# Mutating a minibinder against a YgjP-like metallopeptidase domain

The target, a YgjP-like metallopeptidase domain-containing protein from Bacteroidota: MGTLRAGDLVFTLSRSVRKSVGLTIRKDGSVHVRAPFWLPVQEVIRMVSGKSSWVRSKQQTMKNQQVIPAPGPELNRIKKQALLKFRMIASPWEEHFRVRYGVAPKKWTVREMNTRWGSCSTATGRITLNLRLYYKPDACIEYIVVHELCHLIHPNHGKDFYTLLERELPDWKTSRKQLKA

The starting binder, 67 residues long: MYRVELYRNEDYGDEITPSSEPSIAFEVDIDDEDEALEDAVLKALRENGIPESEAPLYFVLVEEIEN

Structure prediction before any mutation:
């Protein structure tokens, strides 16, 4: 049993006595395809390719759900890994905002959040990022980082906030759309 | 538990691709085994008035979900 590709999508294939072609996405994001013995492999690849966007979207959703364990040592380990990645992305932006606007957060934190991707407390200088961002594309993480840094300057989502955000990250709407999906 | 969606394959002349919307969608609590999944698909086709002989016309998407 080896791996096959449909564009960028990697999957495994097994054959059996069956009538339909089935694609299963497991909680770990792995993709397994089951096909009848008579169906040429090229037809299997074509069918998988026809749903590749759906598969990638589901894989992303499952990564977010499966990787957040119950409270305990594994969750603590993942939070530490997420914070390291977030700080790596945030570091150049933090320096930029400090130099250009005279603002910087006092602390970056990570926690699981239900209703928002991040928050900024201007009273404490704490920026908190949703742990679930860890499984999003880097551009989405970058967007949230810049969004929360903008709150150090403009606490509300008024005209001045969006003027600043648009200036710093012109493609932000693409990333927001990905996060809403 | 699994969410199962059946997409009818459409022939566009030079290629066959699954439809953009599922014809049938359901959730089922079964083992991740070939026979169990195929049986669930065939049952869903029967319940929707589709002959089992038409099963090869469908691409089946299976997503593992929370119980």
């Amino acid at each position: 049993m080896g791996t096959l590709r449909a564009g960028d999508l990697v999957f495994t294939l097994s054959r059996s006595v069956r009538k339909s072609v089935g694609l299963t996405i497991r909680k770990d994001g792995s993709v397994h395809v089951r096909a009848p013995f008579w169906l040429p492999v090229q037809e299997v690849i074509r069918m998988v390719s026809g749903k590749s966007s759906w598969v990638r979207s589901k894989q992303q959703t499952m990564k977010n759900q499966q990787v957040i364990p119950a409270p305990g040592p594994e969750l603590n380990r993942i939070k530490k890994q997420a914070l390291l990645k977030f700080r790596m992305i945030a570091s150049p932006w933090e320096e930029h905002f400090r130099v250009r606007y005279g603002v910087a957060p006092k602390k970056w934190t990570v926690r699981e959040m239900n209703t928002r991707w991040g928050s900024c407390s201007t009273a404490t200088g704490r920026i908190t990022l949703n742990l679930r961002l860890y499984y999003k594309p880097d551009a989405c993480i970058e967007y949230i980082v810049v969004h929360e840094l903008c709150h150090l300057i403009h606490p509300n989502h008024g005209k001045d906030f969006y003027t600043l955000l648009e200036r710093e990250l012109p493609d932000w709407k693409t990333s927001r759309k990905q996060l809403k999906a | 538990m699994y969410r199962v969606e059946l997409y009818r394959n459409e022939d566009y002349g030079d290629e066959i691709t699954p439809s953009s919307e599922p014809s049938i969608a359901f959730e089922v609590d079964i083992d991740d085994e070939d026979e169990a999944l195929e049986d669930a698909v065939l049952k869903a086709l029967r319940e929707n008035g589709i002959p089992e002989s038409e099963a090869p016309l469908y691409f089946v998407l299976v997503e593992e979900i929370e119980n």

The site combines an exposed strand of the target, V21 to I25, with a helical face bearing M47, K51, W54 and K58. The target's R18, K19, R26, K27 and R34 add positive charge. The binder pairs its fourth strand with the exposed strand, rests F59 and L61 against the helix, and offers acidic side chains to the basic ones.

All structures here are computed, and every verdict on binding rests on a predicted interface rather than a measurement. Each trial mutates the best design so far, the incumbent, and is compared with it.

## D14T and L37Q

What do D14T, in a binder loop, and L37Q, in the first helix, do together? The pair ranks better and becomes the incumbent. L37 only grazes the target's T24 and R34, whereas the glutamine amide hydrogen-bonds to T24. Binder position 14 trades a faint contact with target R46 for a backbone hydrogen bond to target K51. Either new bond could explain the gain.

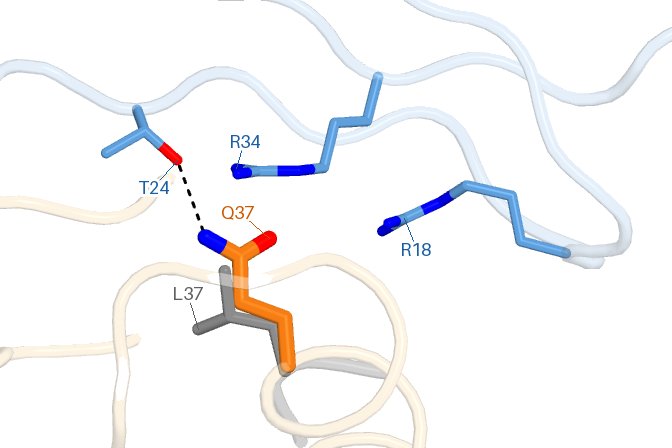
L37Q near R18, T24 and R34, with the old side chain gray, the new one orange and the target's residues blue. Throughout, dashed lines are the polar contacts of just the one model drawn; the text counts only contacts that most of the models share.

## L61D and V62A

Can the fourth strand take L61D and V62A? The variant is far less likely to bind, by the model, and is set aside. In the incumbent, L61 lies against the target's L23, K51 and W54, while V62 pairs with the target strand and touches T24. The variant has no reliable placement. Putting a charge against nonpolar surface could be costly, as could alanine's lower strand propensity.

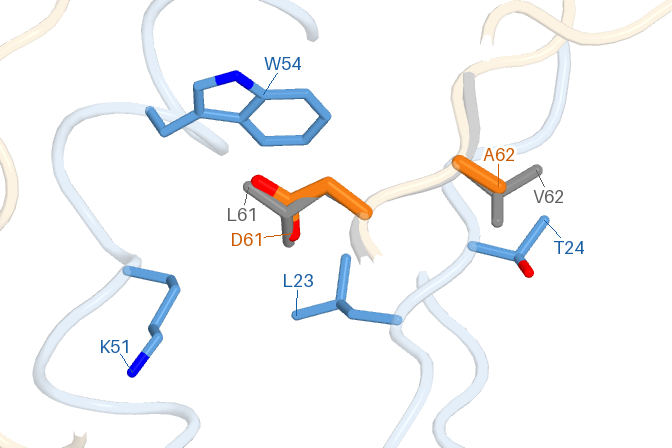
V62A and L61D laid onto the earlier pose, with target L23, T24, K51 and W54.

## D34R and Y58Q

How does the binder fare with D34R in the first helix and Y58Q in the fourth strand? It ranks far worse, and the incumbent stays. D34 hydrogen-bonds to the target's S16 and forms a salt bridge with its R18, so an arginine here would face like charge. Binder Y58 hardly reaches the target but might support the fold. With no dependable pose, the cause stays open.

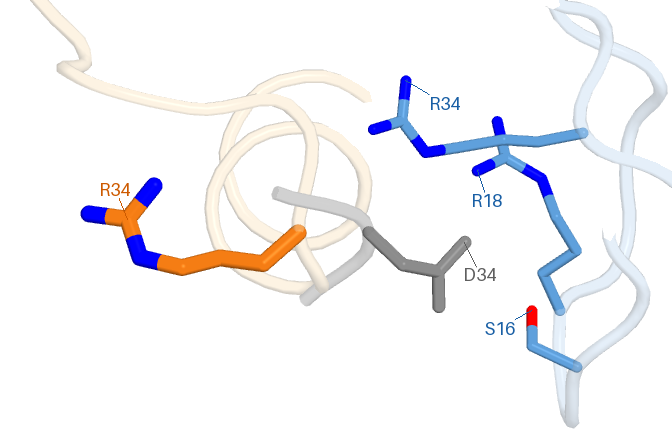
D34R laid onto the earlier pose, with target S16, R18 and R34.

## Q37R and Y58Q

What if Y58Q comes with Q37R instead? This pair is predicted to be very harmful, and is dropped. The model cannot settle on a pose. Arginine replaces the amide that bonds to target T24 and brings positive charge near the target's arginines. Since this trial and the previous one share Y58Q, neither shows that the new arginine is responsible.

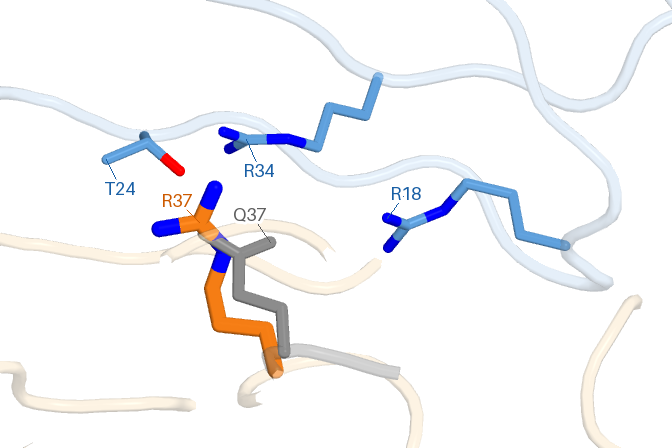
Q37R laid onto the earlier pose, with target R18, T24 and R34.

## P56R and E63Q

What comes of P56R in the second helix and E63Q in the fourth strand? Binding is predicted to weaken, so the incumbent holds. P56 rests against the target's K19, which the arginine scarcely meets. Q63 still touches target M62 but lacks the charge for the salt bridge to target K58. The binder's E5 takes over that bridge, apparently without making up the loss.

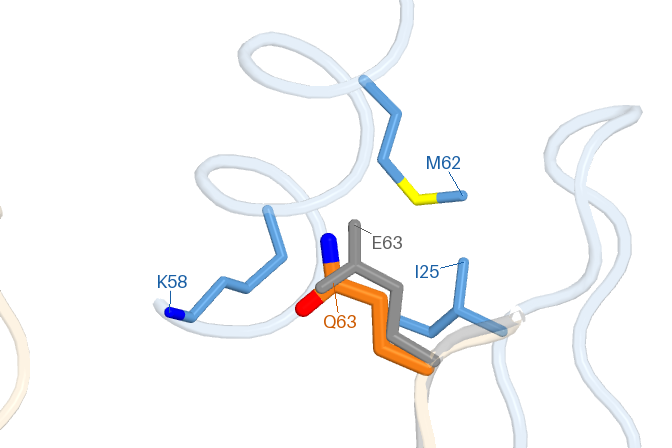
E63Q with the old binder laid onto the new pose, beside target I25, K58 and M62.

## D34E

Does lengthening an acid in the first helix, D34E, matter? It is predicted to be harmless, ranking about level, and the incumbent stays. Glutamate keeps the hydrogen bond to target S16 and the salt bridge to target R18, and adds a bridge to target R34. Binder D32 meanwhile loses a backbone hydrogen bond to that arginine. Either acid seems to suit this basic patch.

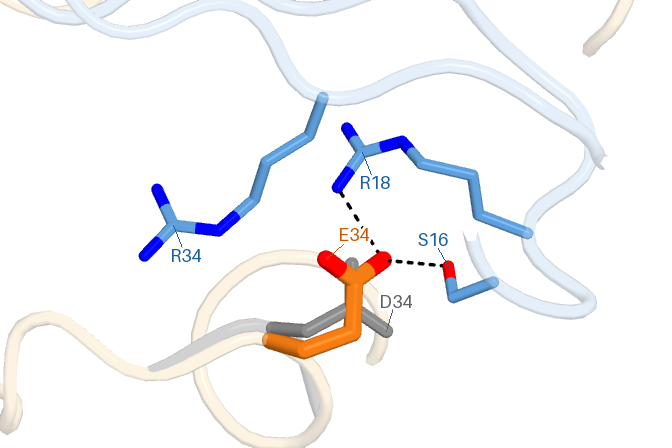
D34E with the old binder laid onto the new pose, beside target S16, R18 and R34.

## T17Q and Q37M

Where do T17Q in the second strand and Q37M in the first helix leave the design? It ranks worse and is not kept. T17 only brushes the target's S53 and W54, and neither new residue holds a lasting contact. Methionine cannot replace the amide's hydrogen bond to target T24, a plausible cause, though T17Q may contribute.

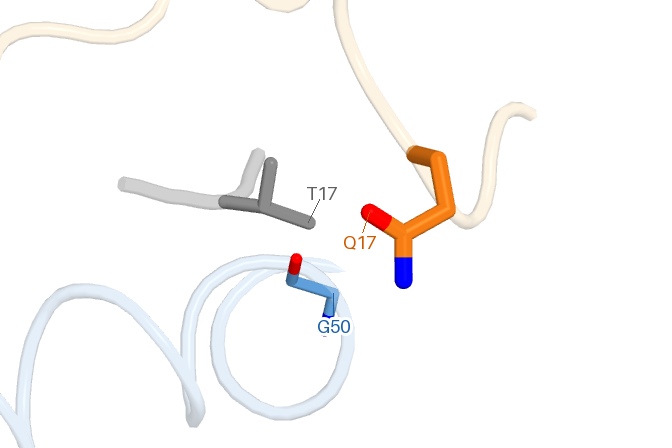
T17Q with the old binder laid onto the new pose, beside target G50.

## Y2F and V62I

What is the effect of Y2F in the first strand with V62I in the fourth? The pair is predicted to strengthen binding and becomes the incumbent. I62 keeps valine's backbone hydrogen bonds to the target's L23 and I25, and its contact with T24. F2 now just reaches that threonine, which Y2 does not. A slightly larger nonpolar surface there may help, but neither mutation can be credited alone.

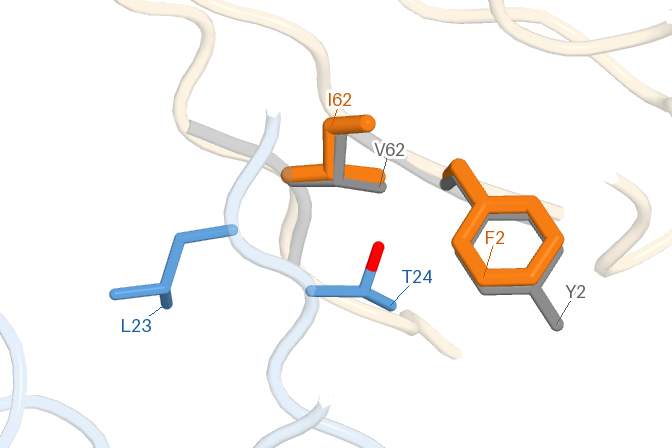
V62I and Y2F, with target L23 and T24.

## I62R

How does I62R alone compare? The binder is less likely to bind, by the model, and isoleucine stays. Arginine preserves both the strand pairing and the contact with target T24, so lost contacts do not explain the result. A flexible, positive side chain may suit this strand and its basic surroundings less well than a branched, nonpolar one.

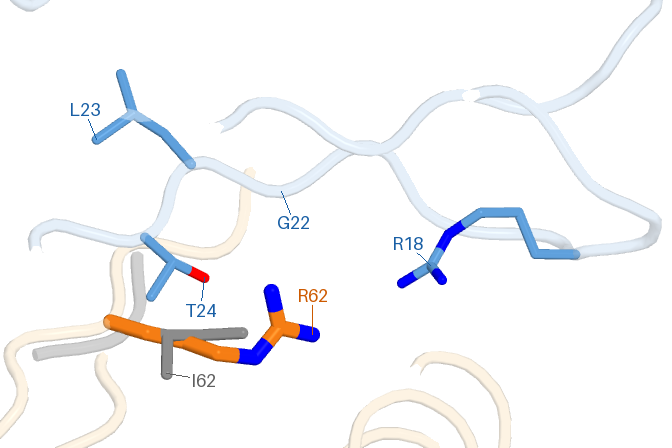
I62R, with target R18, G22, L23 and T24.

## I16L and P56D

What follows from I16L in the second strand and P56D in the second helix? Together they are predicted to be harmful, and both are discarded. L16 keeps the backbone bond to target G50 and the contact with K51, and reaches target W54 as binder P18 leaves it. D56 still lies against target K19. These contacts offer little explanation, though losing proline's rigidity might matter.

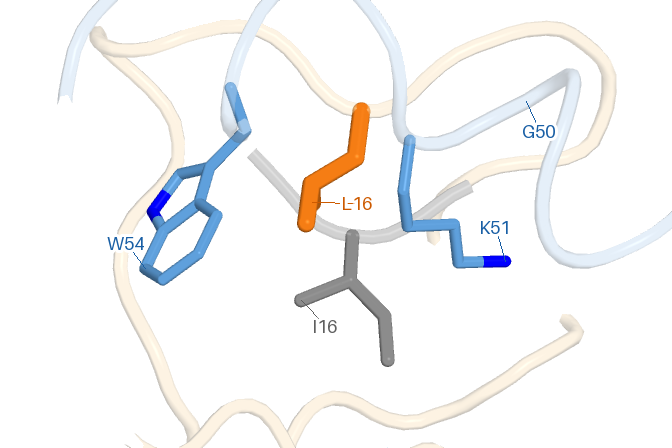
I16L, with target G50, K51 and W54.

## N9F

What happens with N9F in the first strand? It is predicted to be helpful, and the variant becomes the incumbent. Asparagine hydrogen-bonds to the target's K51, whereas phenylalanine settles against its M47, a good nonpolar partner for an aromatic ring.

The neighbors rearrange too. The binder's Y7, P18 and S19 engage target K51, while its Y12 leaves M47 and its T14 and I16 lose their backbone bonds to K51 and G50. The gain belongs to N9F, but may come partly through these shifts.

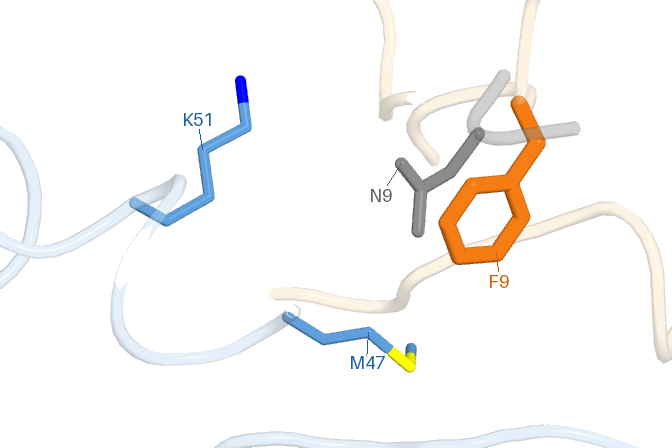
N9F, with target M47 and K51.

## T17P and E66D

How do T17P in the second strand and E66D near the C terminus perform? The pair ranks worse, leaving the incumbent in place. D66 retains the salt bridge to target K27, and binder position 17 is marginal to the interface with either residue. Proline, lacking a backbone NH, may disturb the strand. Binder E38 also loses a hydrogen bond to the backbone of target S20.

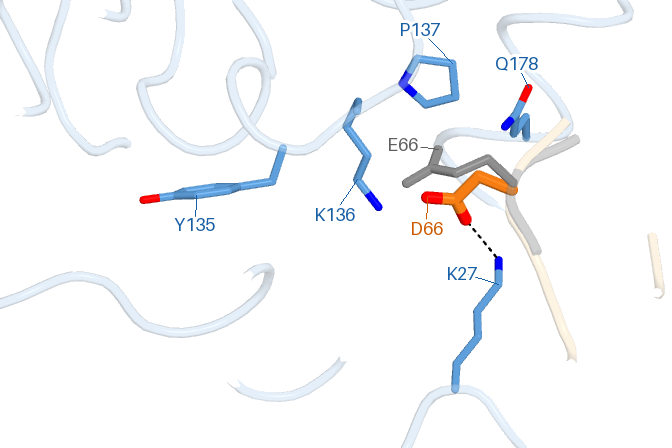
E66D with the old binder laid onto the new pose, beside target K27, Y135, K136, P137 and Q178.

## E52W and L61W

What do two tryptophans do, E52W in the second helix and L61W in the fourth strand? They are predicted to weaken binding greatly and are not kept. W52 touches target K19 but forfeits the salt bridge. W61 leaves leucine's partners, target K51 and W54, for L23, I25, V55 and K58, and the binder shifts. The ring may be too bulky for the original fit, though the lost charge could also count.

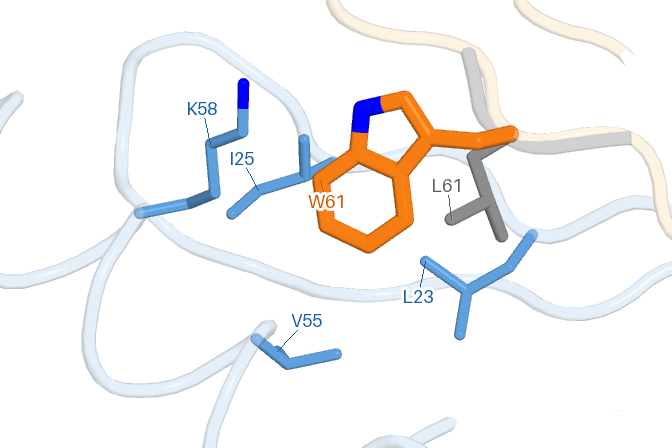
L61W with the old binder laid onto the new pose, beside target L23, I25, V55 and K58.

## I16V

Does trimming the second strand with I16V make a difference? The variant ranks about the same, and the incumbent remains. I16 makes a backbone hydrogen bond to target R46, while valine only skims that residue. Neither the bond nor the extra carbon appears to contribute much.

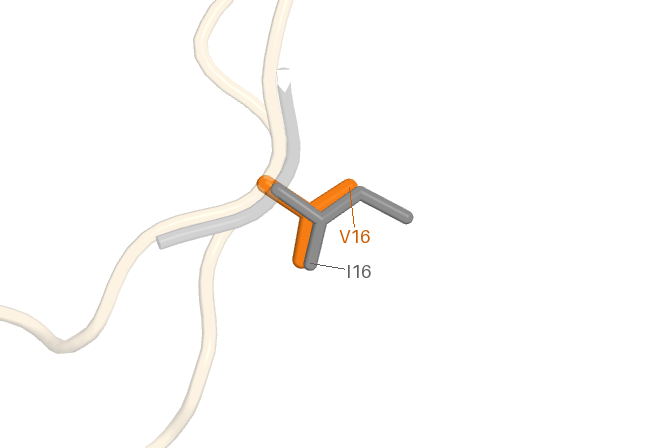
I16V, with no target residue close enough to be drawn.

## L61R and E64S

What about L61R and E64S, both in the fourth strand? By the model, this binder is much less likely to bind, and it is dropped. No trustworthy pose emerges. Arginine would put positive charge beside target K51, where leucine fits against that lysine and W54. E64 pairs with target I25 and lies along R26 and K27, which short, neutral serine would probably cover poorly.

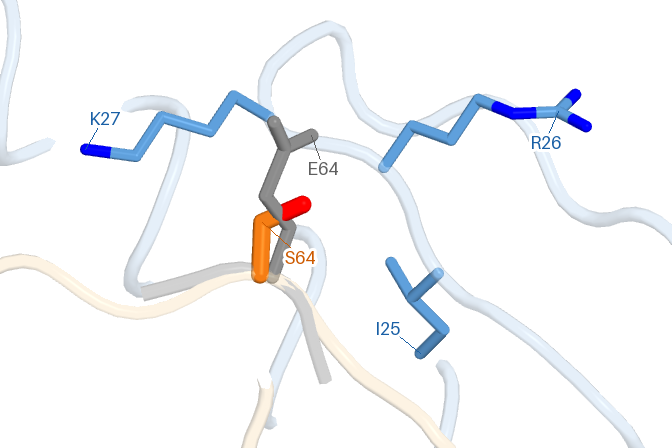
E64S laid onto the earlier pose, with target I25, R26 and K27.

## I62T

How does I62T, which keeps the side-chain branching, turn out? It ranks far worse, so isoleucine stays. The strand pairing survives, but a hydrogen bond replaces the packing against target T24. Binder D32 also loses its bonds to the target's R26 and R34, as binder E33 picks up R26. Together with I62R, this suggests that position 62 needs a nonpolar side chain, and that branching is not enough.

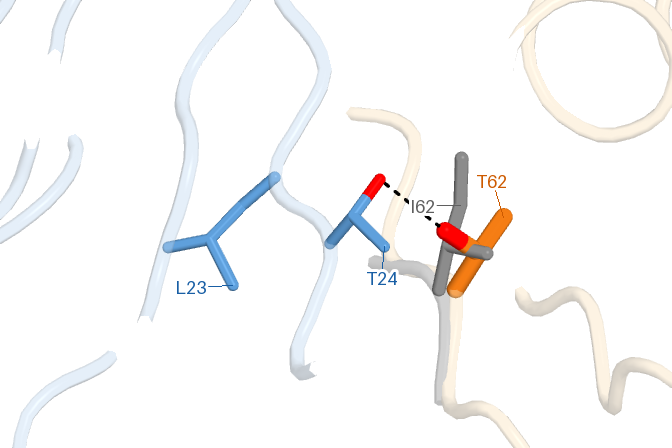
I62T, with target L23 and T24.

## E5L and V60H

What results from E5L in the first strand and V60H in the fourth? The combination is predicted to be strongly harmful and is set aside. L5 gains a firmer contact with target W54. H60 keeps the backbone pairing with target V21 and L23 and adds contacts with S20 and G22. However, binder E38 loses its bond to the S20 backbone and binder P56 leaves target W38. Histidine may crowd this corner, but the mutations are not tested separately.

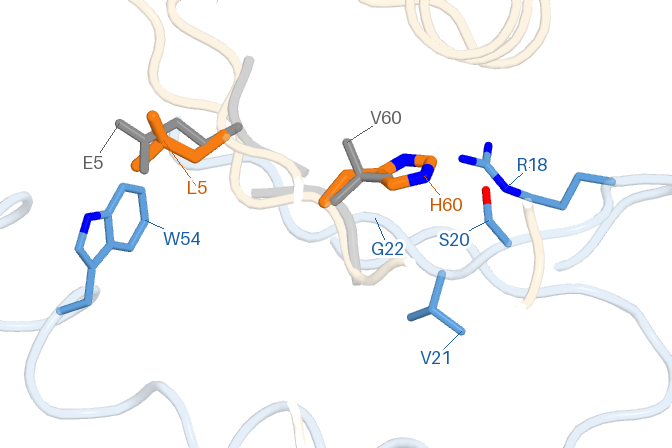
V60H and E5L, with target R18, S20, V21, G22 and W54.

## F59D

What does F59D do in the fourth strand? It is predicted to weaken binding sharply, and the incumbent stands. F59 nestles among the target's V21, L23, M47 and K51, and without it the model finds no convincing pose. Aspartate probably leaves this largely nonpolar patch uncovered, a loss that the nearby lysine's charge does not offset.

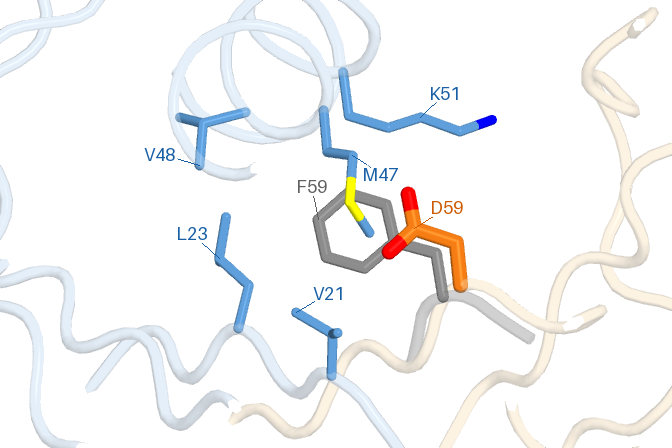
F59D laid onto the earlier pose, with target V21, L23, M47, V48 and K51.

## The best design

The last incumbent carries Y2F, N9F, D14T, L37Q and V62I. It ranks far better than the start, and its interface is predicted with confidence.

Its sequence: MFRVELYRFEDYGTEITPSSEPSIAFEVDIDDEDEAQEDAVLKALRENGIPESEAPLYFVLIEEIEN

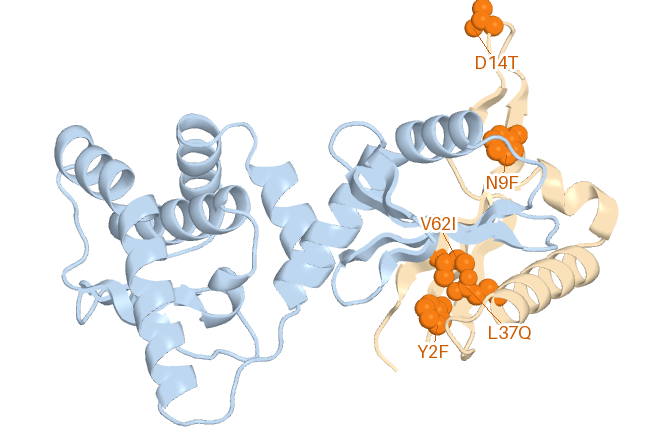
The whole final complex, with the target pale blue, the binder pale orange and the side chains that differ from the start as orange spheres.

## What this target wants

The predictions favor a binder strand whose positions 60, 62 and 64 pair with the target's V21, L23 and I25. Single mutations support aromatic rings at binder positions 59 and 9, near target M47, and a branched, nonpolar residue at 62, against target T24. Leucine at 61, valine at 60 and glutamine at 37 also look preferable, though that evidence comes from paired mutations.

Around this core, the predictions favor acids facing the target's arginines and lysines, at binder positions 32, 34, 38, 52, 63 and 66. Either acid serves at 34, and valine can replace isoleucine at 16. They argue against aspartate at 59 and arginine or threonine at 62. Less directly, they discourage charge or bulk at 61, added arginines, and replacing P56 or Y58. A new hydrogen bond or extra contact is not in itself a sign of a better design.